Antibody design against a helix-turn-helix transcriptional regulator from Enterobacterales

Target sequence: MKISEKLRAIRKAEGLTQKKFCELSGLALSSLKNYEGGHKEPGLQIVKQVVNTPLFKKYTLWIMTDEIAPESGQISPVVAHSGPEETTSSHSGRKTG

Starting antibody Fv, with its heavy (HC) and light (LC) chains each numbered sequentially: VH: EVQLQQSGAELVKPGASVKLSCTASGFTSYLITLHWVKQRPEKGLEWIGRIAIVLGLIKYDPKFQDKATITADTSSNTAYLQLSSLTSEDTAVYYCAGKEGMRFAYWGQGTTLTVSS VL: DIQMTQSPASLSASVGETVTITCRASGNIARLLAWYQQKQGKSPQLLVYNANILADGVPSRFSGSGSGTQYSLKINSLQPEDFGSYYCQHNYYLPYTFGGGTKLEIK

Computed backbone of the complex, before any changes:
């Protein structure tokens, strides 16, 4: 997964618009549009800016290494979307894809 | 196309050390994490450790902390696995693997290490 | 650390049969489980990730399922090219661990 795709996955996992994501992270909206549109890949400085945002700090390990450490509060967008064990869902009820 | 190319087979004596290599190419991200996996004949797969090449972040399975040393050369996108104080228990095929998201999507061809008197 | 218990260790079946391989994790792995196929003398190849998502190019006769600590790989309408070894592996947190493997032999 490209870094641009990881940023989009984080944004969608938090339920944010591109505009709100940029407001929180300090990224320029035009930059994020270029990343998500596949026109440019973010460099390391952009990644550092995103993960230094309090709401996105929990994804630091994942964006950098594709790892998680849930006991230390480090998660991925997949784990965030999985949520806690919800009681009424038919068994592992998560959508595929 | 993503490729992981490993160094050739090694035949070494007990007590020696060996350094295996894995070179990554075709990745679209500079945040590359290479993992080492051991497989003995008719045994399972064992995760040894990984290195995030550009970041220099290394983690080991505790079982391998005193056996294995993982390093990398960022200029060549190459990870190394050094195995010390070799014994017959180190005779195995060693794979490097590239993680994509929560999966090992890319595997090197494996390097056969034989430790024999 | 999370341990993976895979069963059966070996399995013989005829072409056209359906087989199921199971993995049990010693703790909840939140569906962060992958299945690999390994043919003799070859590297492992990814079949399934996130418990039930097929990797690119994997035939639809393969399917994964499960949650929590219990997971399965099912192979419908077994083909001659499906023989080999199968491994599960969790990607929850380090260290990653593999199941002991299942050797699938075709009668």
């Amino acid at each position: 997964m490209k870094i641009s795709e990881k940023l989009r996955a984080i944004r969608k996992a938090e339920g944010l618009t591109q505009k709100k994501f940029c407001e929180l992270s300090g990224l320029a909206l035009s930059s994020l549009k270029n990343y998500e549109g596949g026109h440019k890949e973010p460099g390391l400085q952009i990644v550092k800016q995103v993960v230094n945002t309090p709401l996105f700090k929990k994804y630091t390990l994942w964006i950098m290494t594709d790892e998680i450490a849930p006991e230390s509060g480090q998660i991925s967008p997949v784990v965030a979307h999985s949520g806690p064990e919800e009681t009424t869902s038919s068994h592992s009820g998560r959508k595929t894809g | 196309e993503v490729q992981l190319q490993q160094s050739g087979a090694e035949l070494v004596k007990p007590g020696a050390s060996v350094k295996l290599s894995c070179t990554a190419s075709g990745f679209t991200s500079y945040l590359i994490t290479l993992h080492w996996v051991k497989q003995r004949p008719e045994k399972g797969l064992e995760w040894i450790g990984r290195i995030a090449i550009v970041l220099g972040l290394i983690k080991y399975d505790p079982k391998f902390q005193d056996k294995a040393t993982i390093t990398a050369d960022t200029s060549s996108n190459t990870a190394y696995l050094q195995l010390s104080s070799l014994t017959s228990e180190d005779t195995a095929v060693y794979y490097c693997a590239g993680k994509e998201g929560m999966r090992f999507a890319y595997w090197g061809q494996g390097t056969t290490l034989t430790v024999s008197s | 650390d999370i341990q993976m218990t895979q069963s059966p260790a070996s399995l013989s079946a005829s072409v056209g049969e359906t087989v199921t391989i199971t993995c049990r994790a010693s703790g909840n792995i939140a569906r962060l489980l992958a299945w690999y196929q390994q043919k003799q003398g070859k590297s492992p190849q990814l079949l399934v990730y996130n418990a039930n998502i097929l990797a690119d190019g994997v035939p639809s006769r393969f399917s994964g399922s499960g949650s929590g600590t219990q997971y399965s790989l099912k192979i419908n309408s077994l083909q001659p090219e499906d023989f080999g070894s199968y491994y599960c592996q969790h990607n929850y947190y380090l260290p990653y661990t593999f199941g002991g493997g299942t050797k699938l032999e075709i009668k």

Nothing here was measured in an assay: all structures and effects on binding are computed predictions.

1. Q: HC Leu55, in CDR-H2, rests against target Met64. What does L55A do?

A: Predicted binding is greatly reduced, and the model cannot place the antibody reliably. Alanine is probably too short to cover the methionine's nonpolar side chain as leucine does. The starting design remains the parent sequence.

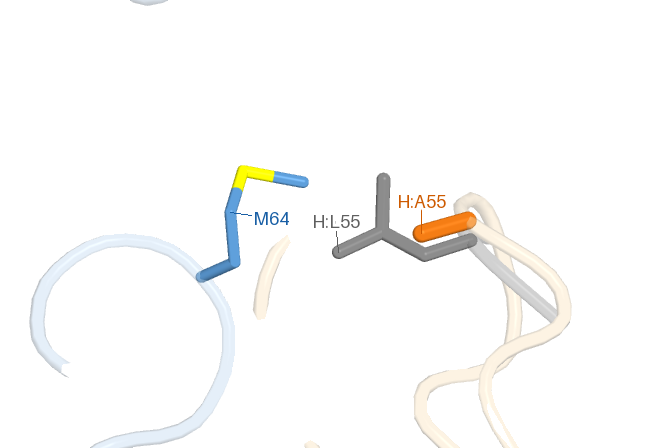
HC L55A beside target Met64, with the old side chain in gray, the new one in orange and target residues in blue. Throughout, dashed lines are the polar contacts of just the one model drawn; a bond that most other predictions lack is treated as absent in the text.

2. Q: LC Tyr92, in CDR-L3, lies against target Ile68 and Pro70. How does Y92Q fare?

A: It comes out far behind in the prediction, with no dependable binding geometry. A flexible, polar glutamine is likely a poor replacement for a broad aromatic face on these nonpolar residues. Tyr92 stays.

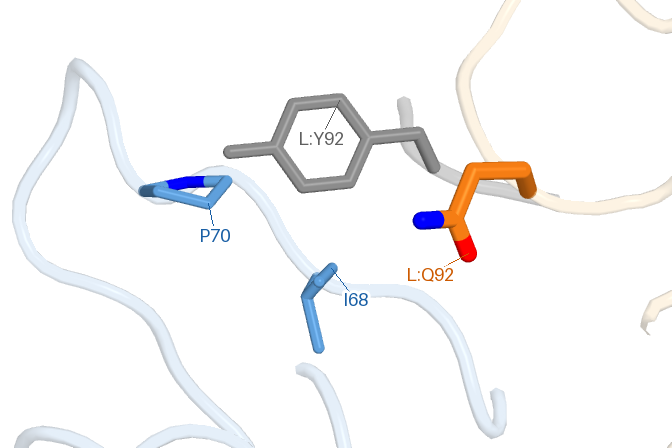
LC Y92Q with target Ile68 and Pro70.

3. Q: Next door, LC Tyr93 also touches target Pro70. What follows from Y93P?

A: Predicted binding is essentially unchanged, and the parent sequence is kept. The proline makes no consistent target contact and the antibody shifts, so that HC Met102 meets target Glu67 while LC Leu94 leaves it. The Tyr93 contact seems dispensable, or else the rearrangement offsets its loss.

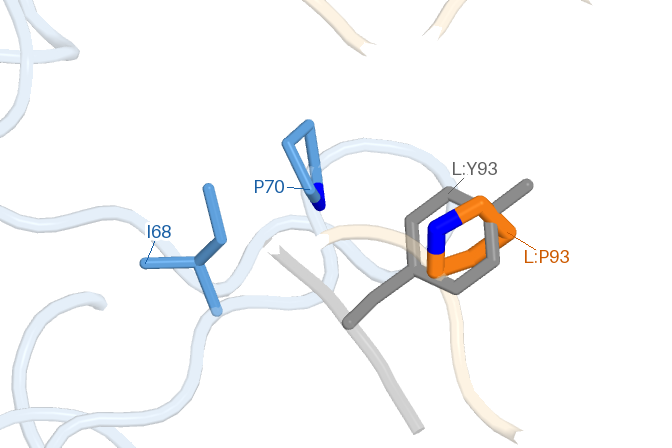
LC Y93P with target Ile68 and Pro70.

4. Q: HC Glu100, in CDR-H3, hydrogen-bonds to the backbone of target Met1. What is the effect of E100I?

A: The calculation strongly disfavors it and leaves the arrangement of the complex uncertain. Isoleucine's side chain cannot accept a hydrogen bond, which may explain the loss. Glu100 is retained.

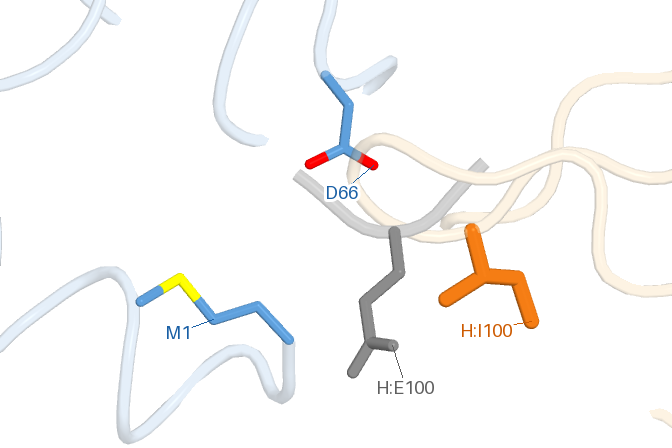
HC E100I with target Met1 and Asp66.

5. Q: HC Tyr30, in CDR-H1, nestles against target Ile3, Gly43 and Leu44, and hydrogen-bonds to the backbone of the latter two. What happens with Y30T?

A: The design is predicted to bind more weakly and is set aside. No reliable placement emerges. Threonine has a hydroxyl too, but presumably lacks the reach and surface to combine backbone bonding with nonpolar packing.

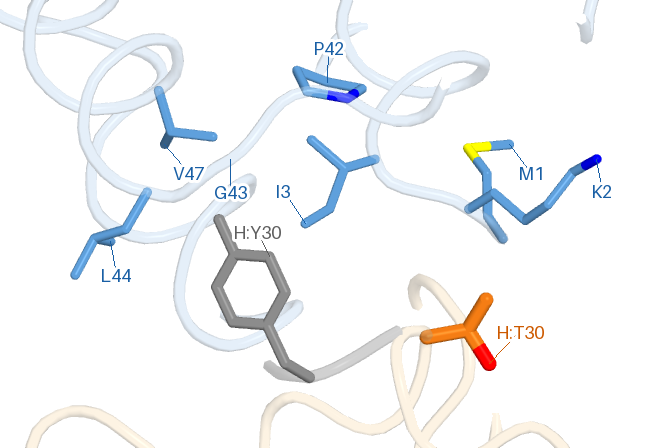
HC Y30T laid onto the earlier design's pose, with target Met1, Lys2, Ile3, Pro42, Gly43, Leu44 and Val47.

6. Q: Returning to HC Leu55 and its contact with target Met64, how does L55Y compare with the parent sequence?

A: It falls far behind in the prediction, and the model settles on no clear binding mode. With both alanine and tyrosine disfavored, the site appears to suit a medium-sized aliphatic side chain. Leucine stays.

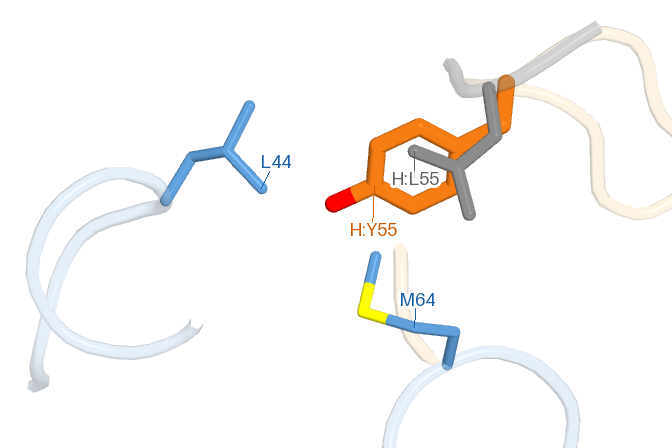
HC L55Y with target Leu44 and Met64.

7. Q: HC Leu31, in CDR-H1, sits against target Ile3 and Met64. What does L31W bring?

A: A large drop in predicted binding rules this substitution out. The modelled complex is too uncertain to read contacts from. Tryptophan keeps the hydrophobic character, so its rigid bulk is the likelier problem on this patch.

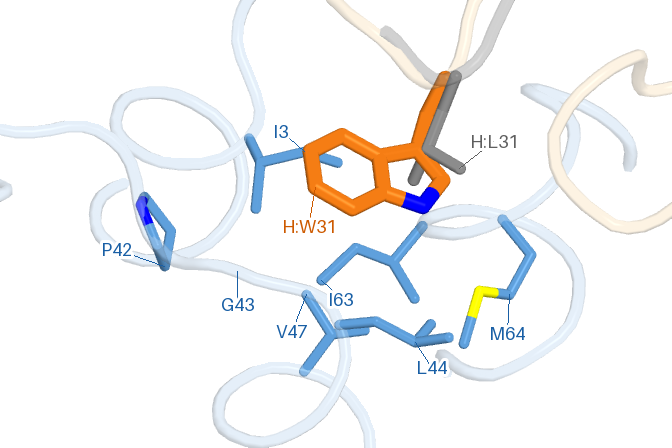
HC L31W with target Ile3, Pro42, Gly43, Leu44, Val47, Ile63 and Met64.

8. Q: HC Gly101, in CDR-H3, only grazes target Asp66. What comes of G101R?

A: Predicted binding is sharply reduced, so the parent sequence stands. No trustworthy pose is found, despite the acidic neighbor. Arginine may be too long here, or its positive charge may sit badly near target Lys2.

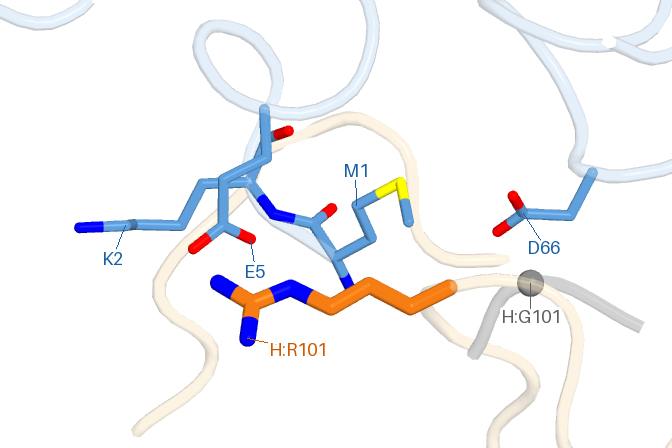
HC G101R laid onto the earlier design's pose, with target Met1, Lys2, Glu5 and Asp66.

9. Q: At the same HC glycine, with its faint contact to target Asp66, what does G101L do?

A: Predicted binding is greatly improved, and this design becomes the parent sequence. Leu101 packs against target Met1, and its backbone hydrogen-bonds to Asp66. As the antibody shifts, HC Met102 gains packing against target Trp62 and Asp66 and a backbone hydrogen bond to Asp66, while HC Arg50 loses its packing against target Glu67. Replacing flexible glycine with a moderate, uncharged residue may help seat the loop.

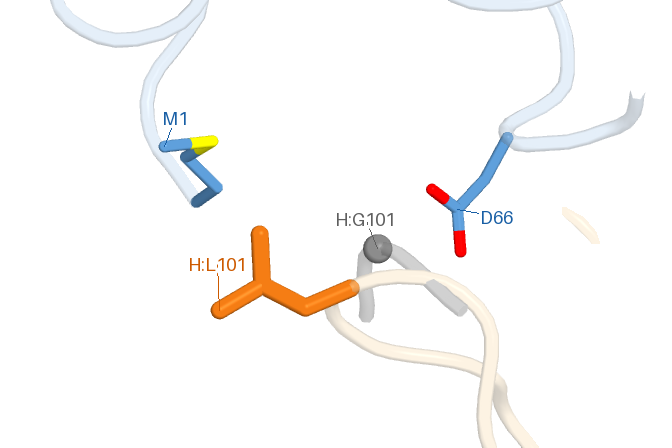
HC G101L with target Met1 and Asp66.

10. Q: HC Leu101 now touches target Met1 and bonds through its backbone to Asp66. How does L101N fare?

A: It comes out ahead in the prediction and is carried forward. Asn101 keeps the backbone hydrogen bond but gives up the Met1 packing. Leucine's advantage over glycine therefore probably owed more to loop placement than to hydrophobic contact. The contacts do not explain asparagine's further gain.

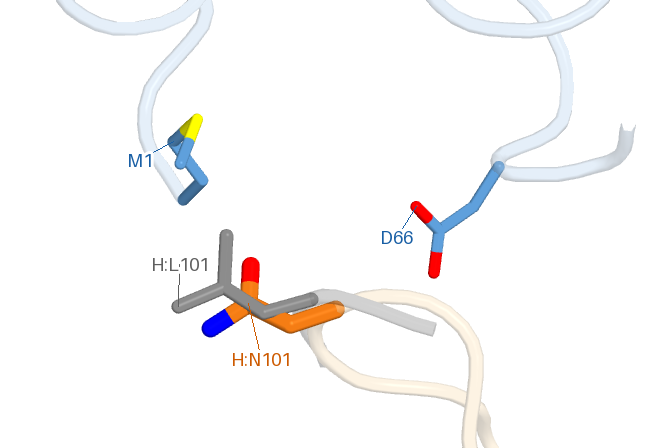
HC L101N with target Met1 and Asp66.

11. Q: HC Thr33, in CDR-H1, lightly brushes target Met64, Thr65 and Glu67. What is the result of T33R?

A: The design is predicted to bind much more weakly and is dropped. Its position on the target is unresolved. Although arginine could in principle pair with Glu67, there may be room here only for a small side chain.

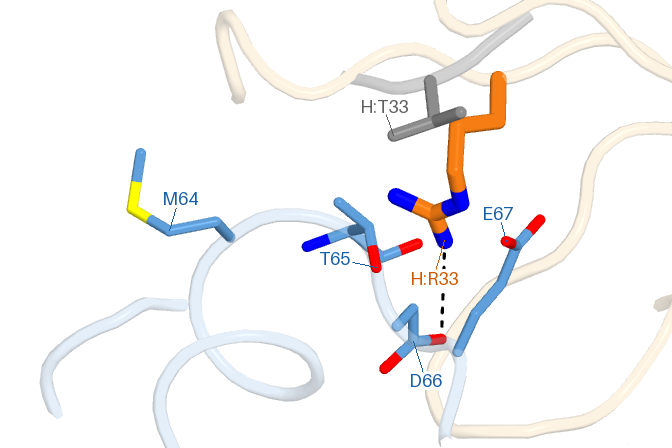
HC T33R with target Met64, Thr65, Asp66 and Glu67.

12. Q: In the current parent sequence, HC Glu100 still hydrogen-bonds to the backbone of target Met1. What does E100F do?

A: It is heavily disfavored by the calculation, which yields no convincing complex. Phenylalanine and isoleucine differ in shape, yet both remove the carboxylate, suggesting that polarity or negative charge matters here. Glutamate stays.

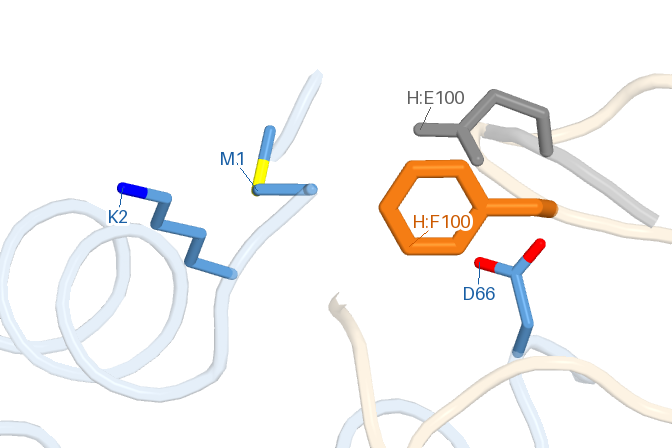
HC E100F laid onto the earlier design's pose, with target Met1, Lys2 and Asp66.

13. Q: HC Lys99, in CDR-H3, hydrogen-bonds to the backbone of target Asp66. What changes with K99R?

A: Predicted binding is improved, and the substitution joins Asn101 in the parent sequence. Arg99 preserves the hydrogen bond and adds a salt bridge to Asp66. Its forked guanidinium group can probably engage the backbone and the carboxylate together more easily than lysine's amine can.

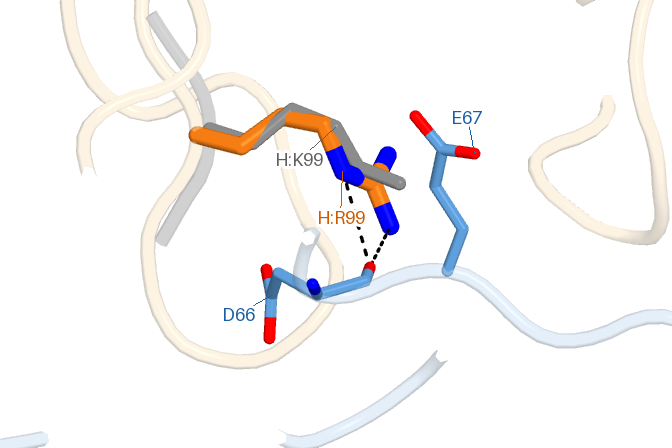
HC K99R with target Asp66 and Glu67.

14. Q: LC Tyr96, in CDR-L3, makes only glancing contact with target Asp66 and Glu67. How does Y96K compare?

A: The calculation disfavors it, and Tyr96 is kept. The antibody shifts, and the lysine merely skims Glu67 without forming a salt bridge. Tyrosine may contribute indirectly, perhaps by supporting the neighboring loops.

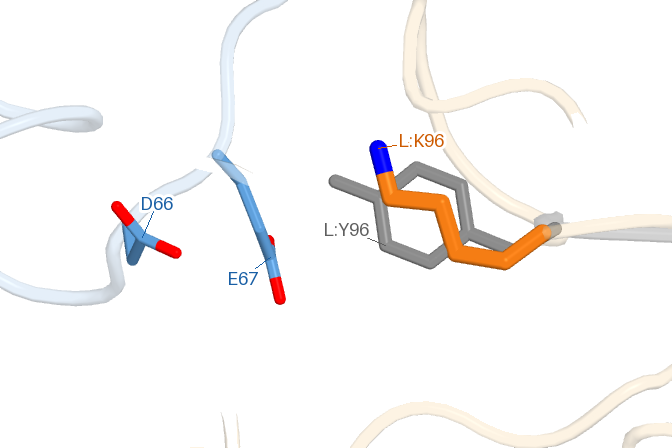
LC Y96K with target Asp66 and Glu67.

15. Q: HC Tyr30 lies against target Ile3, Gly43 and Leu44, and in this parent sequence bonds to the backbone of Pro42, Gly43 and Leu44. What follows from Y30E?

A: Predicted binding is reduced, and the substitution is not adopted. Glutamate holds no lasting contact with the target. Like threonine, it seems unable to match the ring's nonpolar surface and its well-placed hydroxyl.

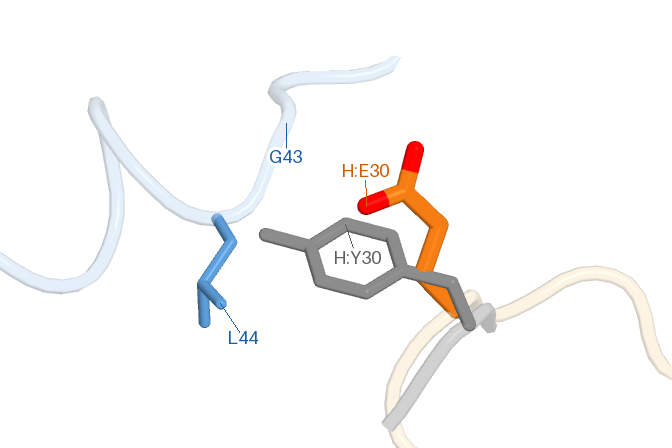
HC Y30E with target Gly43 and Leu44, the old binder laid onto the new pose.

16. Q: LC Tyr96 sits at the fringe of target Asp66 and Glu67. What does Y96R do?

A: It comes out far behind in the prediction, leaving the parent sequence in place. Arginine hardly engages either acid, although HC Arg50 regains packing against Glu67. The contacts do not account for so large a loss. As with lysine, removing the ring or adding positive charge near HC Arg50 and Arg99 may be responsible.

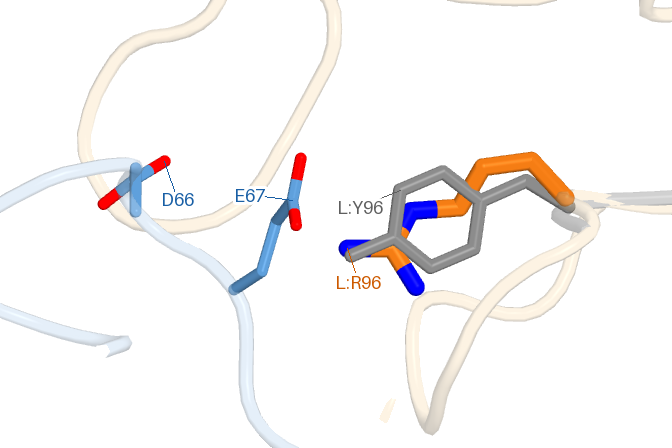
LC Y96R with target Asp66 and Glu67.

The best design overall is design 13, which carries HC K99R/G101N. It is predicted to bind much more tightly than the starting antibody, and its interface is modelled with confidence.

Final sequence: VH: EVQLQQSGAELVKPGASVKLSCTASGFTSYLITLHWVKQRPEKGLEWIGRIAIVLGLIKYDPKFQDKATITADTSSNTAYLQLSSLTSEDTAVYYCAGRENMRFAYWGQGTTLTVSS VL: DIQMTQSPASLSASVGETVTITCRASGNIARLLAWYQQKQGKSPQLLVYNANILADGVPSRFSGSGSGTQYSLKINSLQPEDFGSYYCQHNYYLPYTFGGGTKLEIK

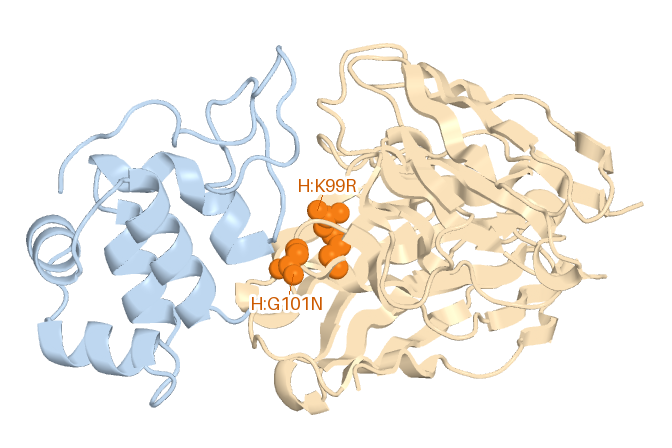
The whole final complex, with the target pale blue, the antibody pale orange and the side chains that differ from the start as orange spheres.

What does this target want from a binder? On its nonpolar surface, the predictions favor closely fitted side chains. HC Tyr30 covers target Ile3, Gly43 and Leu44 while bonding to the backbone from Pro42 to Leu44. Leucines at HC 31 and 55 share target Met64 and reach Ile3 and Leu44 respectively. LC Tyr92 offers an aromatic face to target Ile68 and Pro70, whereas LC 93 tolerates proline.

At the acidic loop, the predictions favor arginine at HC 99, paired with target Asp66, and a moderate, uncharged residue at HC 101, with asparagine the best of those tried. HC Met102 packs against target Trp62, Asp66 and Ile68 and bonds to Asp66 through its backbone. HC Arg50 forms a salt bridge with target Glu67, which LC Leu94 also touches, though these three antibody positions were never varied. The calculation also prefers to keep the small HC Thr33 against target Thr65, along with HC Glu100 and LC Tyr96, even though neither of those two is a firm contact in the final model.

The predictions argue against losing the rings at HC 30 and LC 92, shrinking HC 55, putting bulky aromatics at HC 31 or 55, and making HC 100 hydrophobic. They also disfavor new positive charges at HC 33, HC 101 and LC 96: an acidic target residue nearby is not enough reason to add one.